# Nanobody variants against bacteriophage CII protein

Target, bacteriophage CII protein from Sphingomonadales: MLPKNGSKLPGANRPKEDEYLAAIREALRQELGGHGGATKTIMRWTGASDRTARNWMSGAAGPSGYHLICLARESNAVLAAMLAMSGRTELALSADVHAVEVALAKAAGALEVLKRQRTGRTKI

Starting nanobody (numbered sequentially, not by an antibody scheme): EVQLVESGGGLVQPGRSLTLSCAASGFTVSNAISGWYRQAPGKQRELVAAIYLSIPNYADSVKGRFTISRDNAKNSIYLQMNSLRPEDTALYYCAAYDVTNGGHYWGQGTQVTVSS

A model of the two together, with the target as the first chain:
């Protein structure tokens, strides 16, 4: 069954604003749950007011660019939503992709040698 | 503990359709960026399609022909491949990035061959 030529494909070139609001809401709920402690965490992460945090959690409003960066620094779910909405999911999948994990596993012996030369600052 | 199991690959004629399935266990697909990569012999692995939340992304070469979807109740993702071409011949891998713990997972791959 061939797909019809439609304009409704999600994740086309530019997300609509209601899709942005929904994606941020869902990312925050995935990261923090929907309970009251979530708004206090968002306030701590961003410096935003309680009302602003509640609006983001409900999808009534979306974060500004500054607040979006603050959220993305603390939340993999928000970062993943940003990558998906910008059409750049390959950055999450390809950058930390199977090849990197396999390369780290294959290099485990070499990294163990380097590890003895450090004070335990990283576990790679 | 985590598994991604692909199915639905096979030999098909050009212009036909095929549906790939990826059943996930050990994590919840709604918590993950999930997608399909493919690799033809002698070529680099390339992203075909990915989905997070309700937002899909596609490689330019498959836009309008392939559709990714997720079924949270079955903890599975799907790739509907229409209007298949010989250049779609590849080993197709299911992949996931669990945003809750940073885990990256890969399936073993399912072969798709498009040939007369």
């Amino acid at each position: 069954m061939l797909p019809k030529n439609g304009s409704k494909l999600p994740g086309a070139n530019r997300p609509k604003e209601d899709e942005y609001l929904a994606a941020i809401r869902e990312a925050l709920r995935q990261e923090l749950g929907g309970h009251g402690g979530a708004t206090k965490t968002i306030m701590r992460w961003t410096g935003a007011s309680d009302r602003t945090a509640r609006n983001w959690m409900s999808g009534a409003a979306g974060p500004s660019g500054y607040h979006l960066i603050c959220l993305a620094r603390e939340s993999n779910a928000v970062l993943a939503a940003m990558l998906a909405m910008s059409g750049r999911t390959e950055l999450a999948l390809s950058a930390d992709v199977h090849a990197v994990e396999v390369a780290l596993a294959k290099a485990a012996g070499a990294l163990e040698v380097l590890k003895r030369q450090r004070t335990g600052r990283t576990k790679i | 503990e985590v598994q991604l199991v692909e199915s639905g690959g096979g030999l098909v004629q050009p212009g036909r359709s095929l549906t790939l399935s990826c059943a996930a266990s050990g994590f919840t697909v709604s918590n993950a960026i999930s997608g399909w990569y493919r690799q033809a012999p002698g070529k680099q692995r390339e992203l075909v399609a990915a989905i997070y939340l309700s937002i899909p992304n596609y490689a330019d070469s498959v836009k309008g022909r392939f559709t990714i979807s997720r079924d949270n109740a079955k903890n599975s993702i799907y790739l509907q491949m229409n209007s298949l071409r010989p250049e779609d011949t590849a080993l197709y891998y299911c992949a996931a990035y669990d945003v809750t713990n940073g885990g990256h997972y890969w399936g073993q791959g399912t072969q798709v061959t498009v040939s007369s």

All structures and outcomes described here were computed from a model, and none was verified by measurement.

1. The first trial made the binder mutation Ile55Val in CDR2, where isoleucine lay against the target's Ala84 and Met85. Predicted affinity fell sharply, and the starting design remained the current lead. The model could not place the variant reliably, suggesting that this version of the binder could spare little hydrophobic contact.

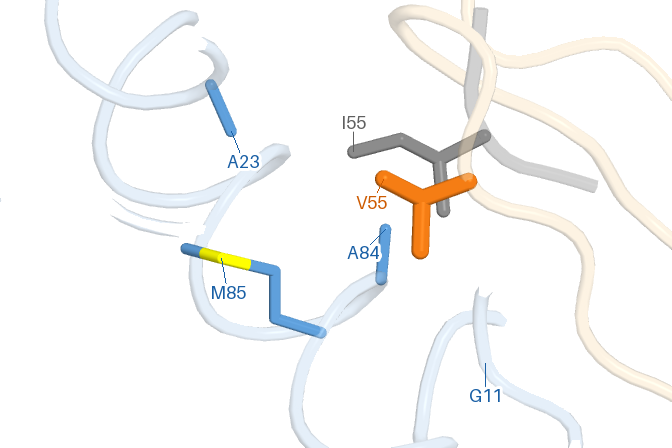
Ile55Val near target Ala23, Ala84 and Met85, with the old side chain in gray, the new one in orange and target residues in blue. In every panel, a dashed line is a polar contact in that particular model; some don't hold up in repeat predictions, and the text doesn't count them.

2. His104Lys replaced a CDR3 histidine that hydrogen-bonded to the target backbone at Ala92 and Asp96 and rested against Asp96. Predicted binding was about the same, and histidine stayed. Lysine bonded to the backbone of target Ser94 instead, perhaps an even trade of polar contacts.

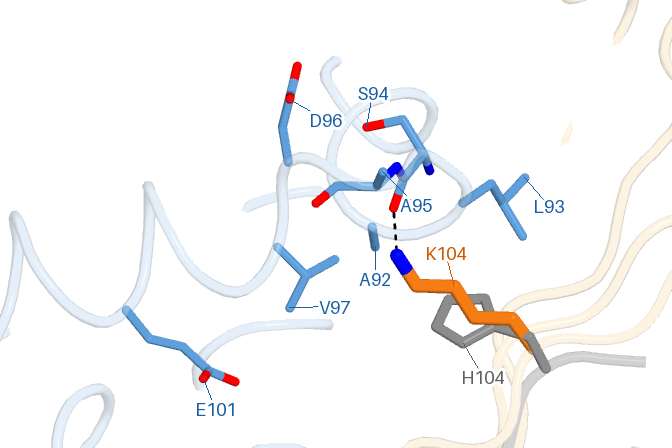
His104Lys beside the target stretch from Ala92 to Val97.

3. Ser30Ala altered a CDR1 serine whose backbone hydrogen-bonded to target Gln30. The calculation had no real preference, so the mutation was not kept. Alanine made the same bond, which evidently did not need the serine hydroxyl.

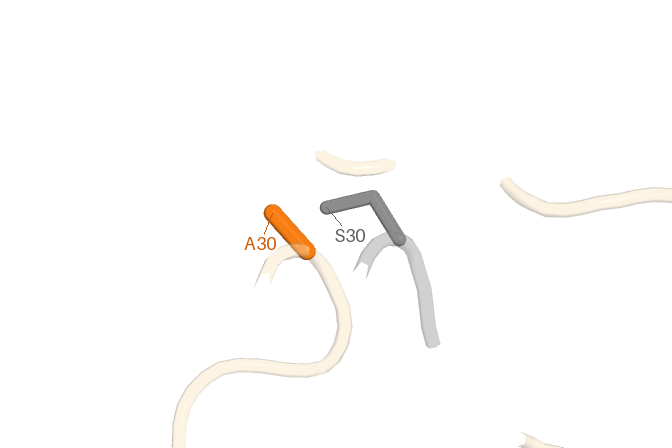
Ser30Ala, with no target residue close enough to draw.

4. In CDR2, Leu53Tyr exchanged a leucine that leaned on target Glu26. The variant was predicted to bind far worse and was dropped. No dependable binding arrangement emerged, possibly because the larger, rigid ring did not fit against this target helix.

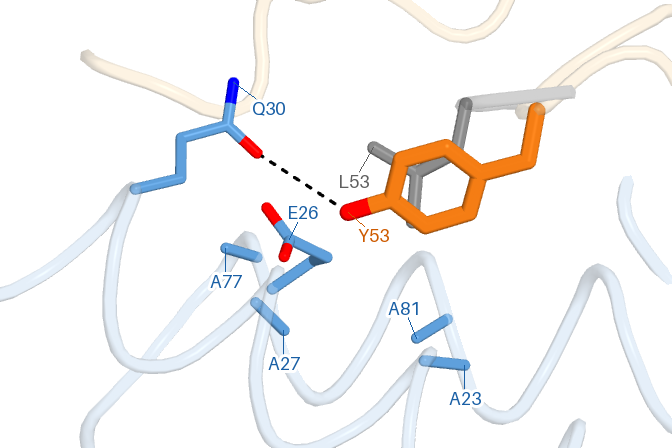
Leu53Tyr with target Ala23, Glu26, Ala27 and Gln30.

5. Asn31Lys changed a CDR1 asparagine that hydrogen-bonded to target Gln30. Predicted affinity rose, and this variant became the current lead. Lysine lay against Gln30 without the bond, while binder Tyr97 gained contact with target Ala92 and binder His104 gained a hydrogen bond to target Asp96. The benefit may have come from this adjustment of CDR3.

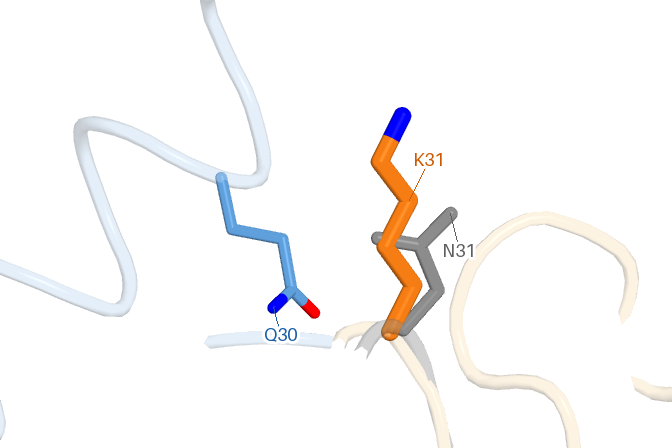
Asn31Lys at target Gln30, with the old binder overlaid on the new pose.

6. Tyr52Phe removed the hydroxyl from a CDR2 tyrosine that hydrogen-bonded to target Gln30 and contacted Gln30, Ala77, Ala80, Ala81 and Ala84. The calculation strongly disfavored it against the current lead, and tyrosine stayed. The variant's position on the target was uncertain. Since the ring remained, the hydroxyl and its bond probably helped anchor the loop.

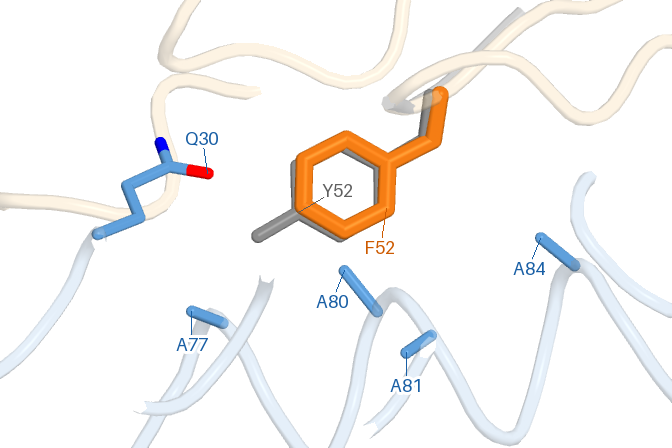
Tyr52Phe among target Gln30, Ala77, Ala80, Ala81 and Ala84.

7. Ile55Met put a longer, flexible side chain where isoleucine touched target Ala84 and Met85. Predicted affinity held roughly level, leaving the current lead in place. Methionine kept both contacts and also reached target Ala23 and Ala81. Losses elsewhere may have offset this, as binder Leu53 left Ala23 and binder His104 lost a hydrogen bond and packing with target Asp96.

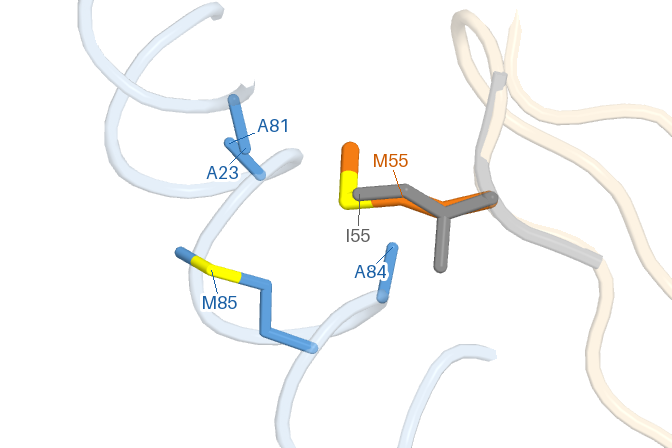
Ile55Met with target Ala23, Ala81, Ala84 and Met85.

8. Tyr52Thr placed a small polar residue where tyrosine bonded to target Gln30 and covered the neighboring alanines. Predicted binding was much weaker, and the mutation was discarded. The model found no convincing complex. Threonine has a hydroxyl, but was probably too short to reach Gln30 or cover the alanine patch.

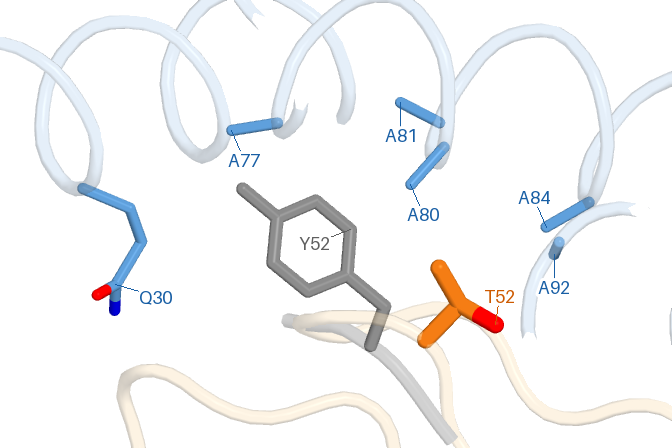
Tyr52Thr with target Gln30, Ala77, Ala80, Ala81 and Ala84.

9. Ser34Met changed a CDR1 serine that had no consistent contact with the target. The variant was predicted to bind better and became the current lead, retaining Lys31. Methionine made no lasting contact either, although binder His104 gained packing against target Ala95 and lost a hydrogen bond to target Asp96. These contacts did not explain the gain, which may reflect packing within the nanobody.

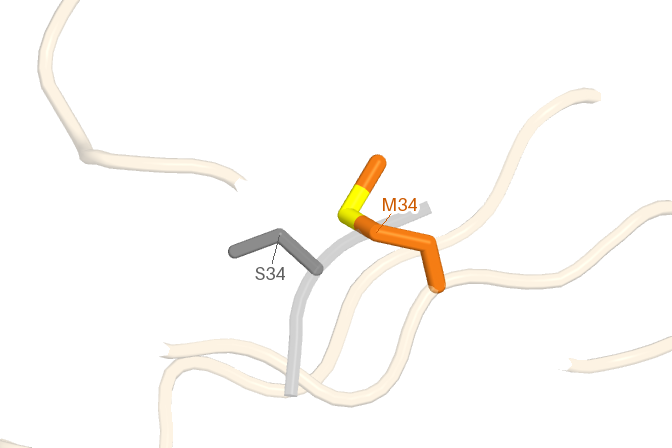
Ser34Met, with no target residue within drawing distance.

10. Val99Thr introduced a hydroxyl into CDR3, where valine sat against target Asn76, Ala77 and Ala80. No appreciable change in affinity was predicted, and valine stayed. Threonine touched Asn76 and Ala77 and bonded to Asn76 through its own backbone, while binder Tyr52 gained a bond to the Ala77 backbone. The added bonds may have balanced the lost Ala80 contact.

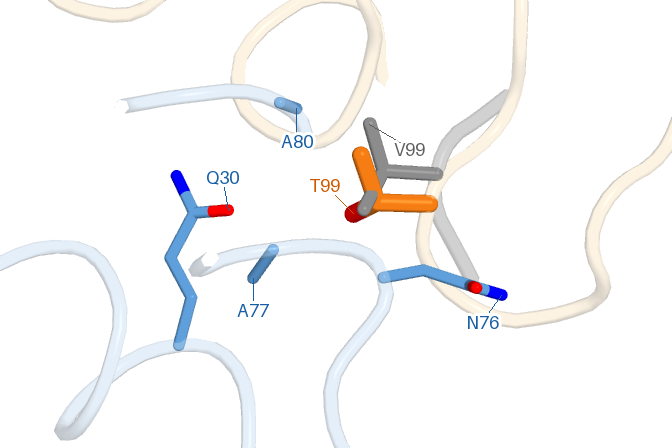
Val99Thr near target Gln30, Asn76, Ala77 and Ala80.

11. Ala96Tyr enlarged a CDR3 alanine that only grazed target Leu93. The mutation was expected to reduce affinity greatly and was not adopted. The binder had no well-defined placement, perhaps because there was too little room for a ring at the base of the loop.

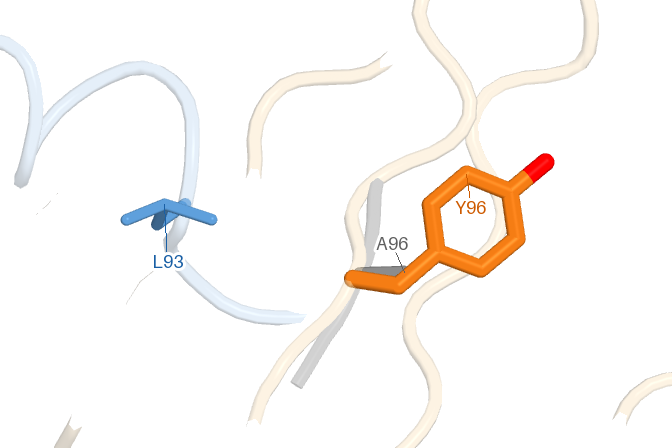
Ala96Tyr beside target Leu93.

12. Gly102Lys added a side chain at a CDR3 position with no persistent target contact. The calculation favored it, and Lys102 joined Lys31 and Met34 in the current lead. The new lysine rested against target Asn76, and binder Tyr97 gained a hydrogen bond to the same residue. This closer hold on Asn76 probably outweighed the loss of the backbone bond from binder Ser30 to target Gln30.

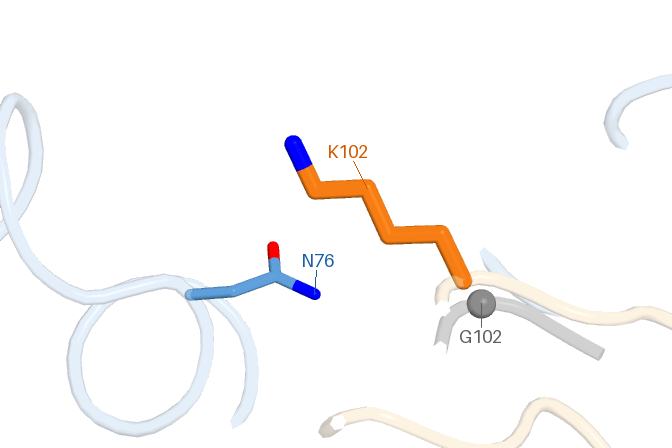
Gly102Lys beside target Asn76.

13. Leu53Lys brought a positive charge to where leucine contacted target Glu26 and Ala27. Predicted affinity fell steeply, so leucine stayed. Lysine hydrogen-bonded to target Gln30 rather than pairing with Glu26, and framework Leu47 of the binder lost contact with target Leu93. Compact nonpolar packing seemed to matter more here than the nearby negative charge.

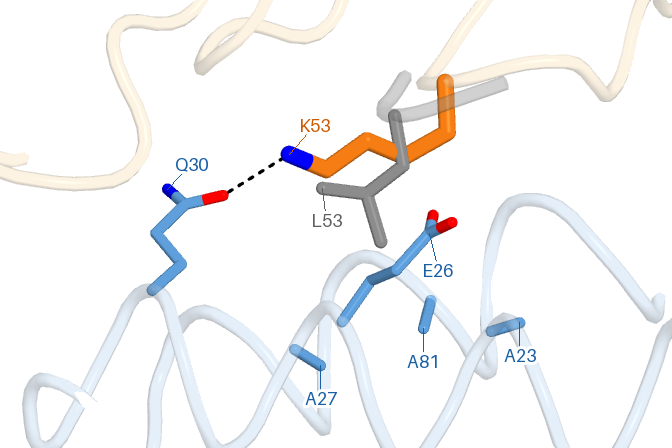
Leu53Lys with target Ala23, Glu26, Ala27 and Gln30.

14. Thr100Pro replaced a CDR3 threonine that lightly brushed target Gln30. The variant was predicted to bind about as well as the current lead and was not carried forward. Proline had no regular target contact, suggesting that this position contributed little to the interface.

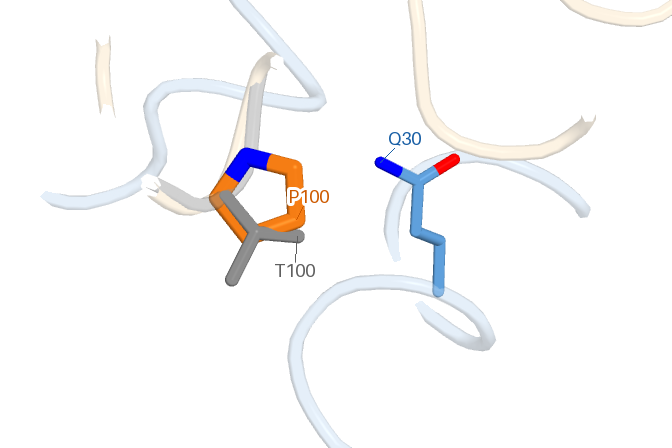
Thr100Pro near target Gln30, with the old binder overlaid on the new pose.

15. Tyr97Leu exchanged the CDR3 tyrosine that hydrogen-bonded to target Asn76 and lay against target Ala92. Predicted binding was far weaker, and tyrosine was retained. Leucine only skimmed target Ala92 and Leu93. Binder Ile33, Lys102 and His104 also lost interactions with target Thr89, Asn76 and Ala92, respectively. New contacts from binder Lys31, Ala50 and Asn57 apparently could not replace the tyrosine's bridge between two target helices.

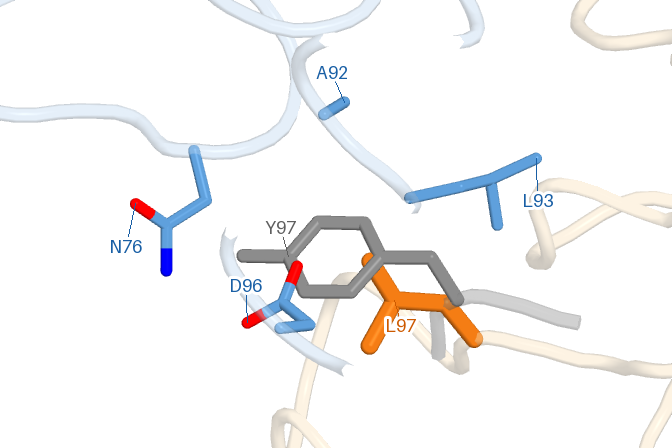
Tyr97Leu with target Asn76, Ala92, Leu93 and Asp96.

16. Tyr52Leu substituted an aliphatic side chain for the tyrosine that bonded to target Gln30 and covered Ala80, Ala81 and Ala84. It was heavily disfavored by the calculation and set aside. No trustworthy complex was obtained. As with phenylalanine, hydrophobic character alone appeared insufficient.

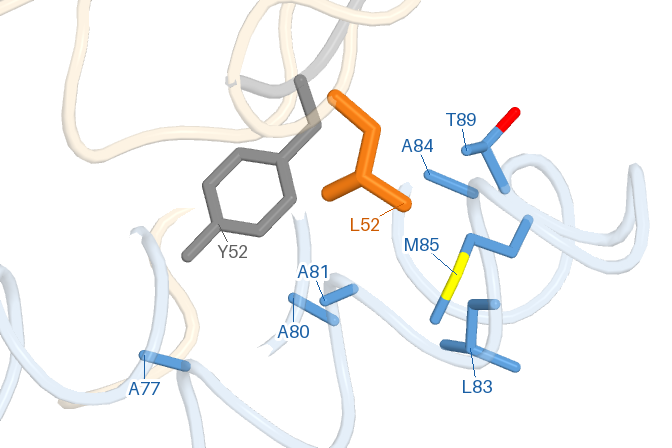
Tyr52Leu near target Ala77, Ala80, Ala81 and Ala84, with the variant overlaid on the earlier design's pose.

17. Ile55Val was tried again, now in a binder carrying Lys31, Met34 and Lys102, with isoleucine still against target Ala84 and Met85. Predicted affinity was essentially unchanged, and isoleucine stayed. Valine kept both contacts. Binder Ala50 gained contact with target Thr89 and binder Ser54 bonded to target Glu26, while binder His104 lost its bond to the backbone of target Ala95. The contrast with trial 1 suggested that the accumulated mutations made the shorter side chain tolerable.

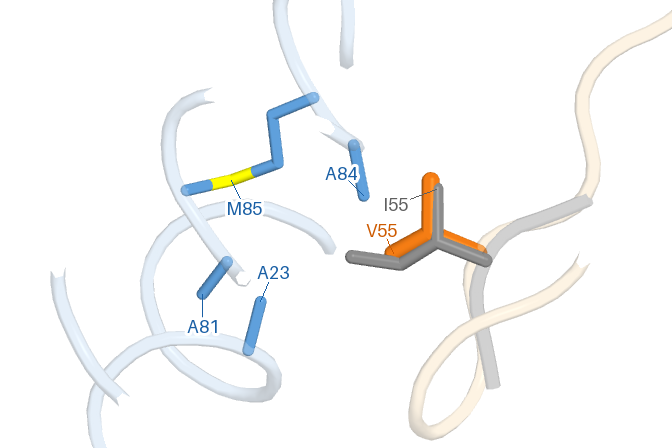
Ile55Val with target Ala23, Ala81, Ala84 and Met85.

18. Ala96Leu put a branched hydrophobic residue in place of the alanine at the edge of target Leu93. The variant was predicted to bind worse and was not kept. Leucine made no stable target contact, and binder Ile33, Tyr37 and Tyr97 lost their packing against target Ala80, Leu93 and Ala92, respectively. Binder Ala50, Leu53 and Asn57 gained contacts, so the extra bulk may have tilted the nanobody toward its CDR2 side.

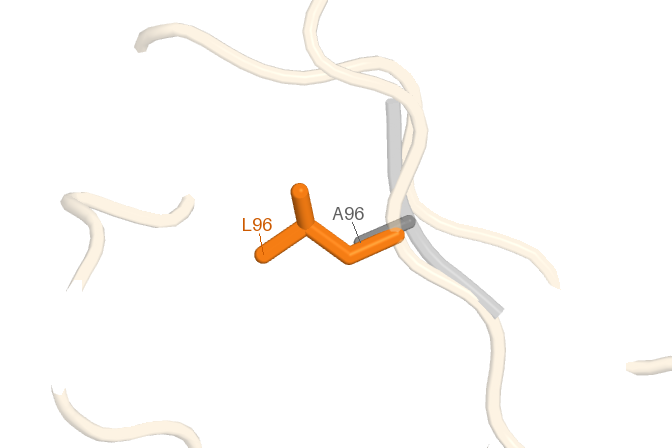
Ala96Leu, with the old binder overlaid on the new pose and no target residue near enough to draw.

The best design overall came from trial 12 and carried Asn31Lys, Ser34Met and Gly102Lys. It was predicted to bind far better than the starting nanobody, with moderate confidence in the modelled interface.

Final nanobody: EVQLVESGGGLVQPGRSLTLSCAASGFTVSKAIMGWYRQAPGKQRELVAAIYLSIPNYADSVKGRFTISRDNAKNSIYLQMNSLRPEDTALYYCAAYDVTNKGHYWGQGTQVTVSS

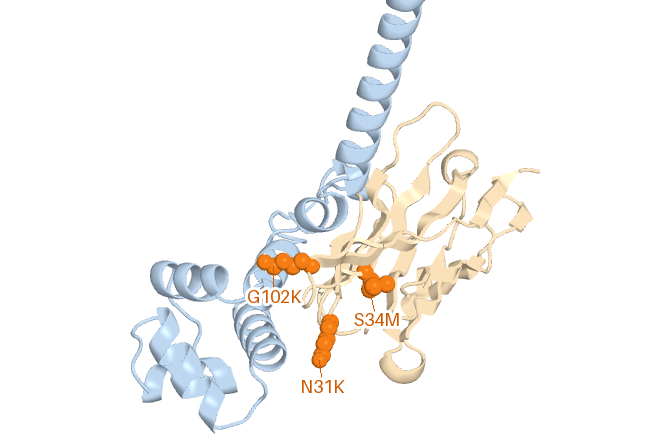
The whole final complex, with the target in pale blue, the binder in pale orange and the side chains that differ from the start as orange spheres.

Overall, the predictions favored a binder that covered the target's alanine-rich helical surface and hydrogen-bonded to its Gln30 and Asn76. Binder Tyr52 and Tyr97 each combined ring packing with one of those bonds, and every replacement tried sharply lowered predicted affinity. Binder position 53 was best served by leucine. Position 55 suited a hydrophobic residue against target Ala84 and Met85, with methionine matching isoleucine and valine tolerated only in the later background. Binder Ile33, Tyr37 and Leu47 surrounded target Leu93 but were never varied.

The calculation also favored binder lysines at 31 and 102, lying against target Gln30 and Asn76, and methionine at binder position 34, probably acting indirectly. The single mutations tried at binder positions 30, 99, 100 and 104 made little difference. The predictions argued against replacing Tyr52 or Tyr97, putting tyrosine or lysine at binder position 53, or enlarging binder Ala96.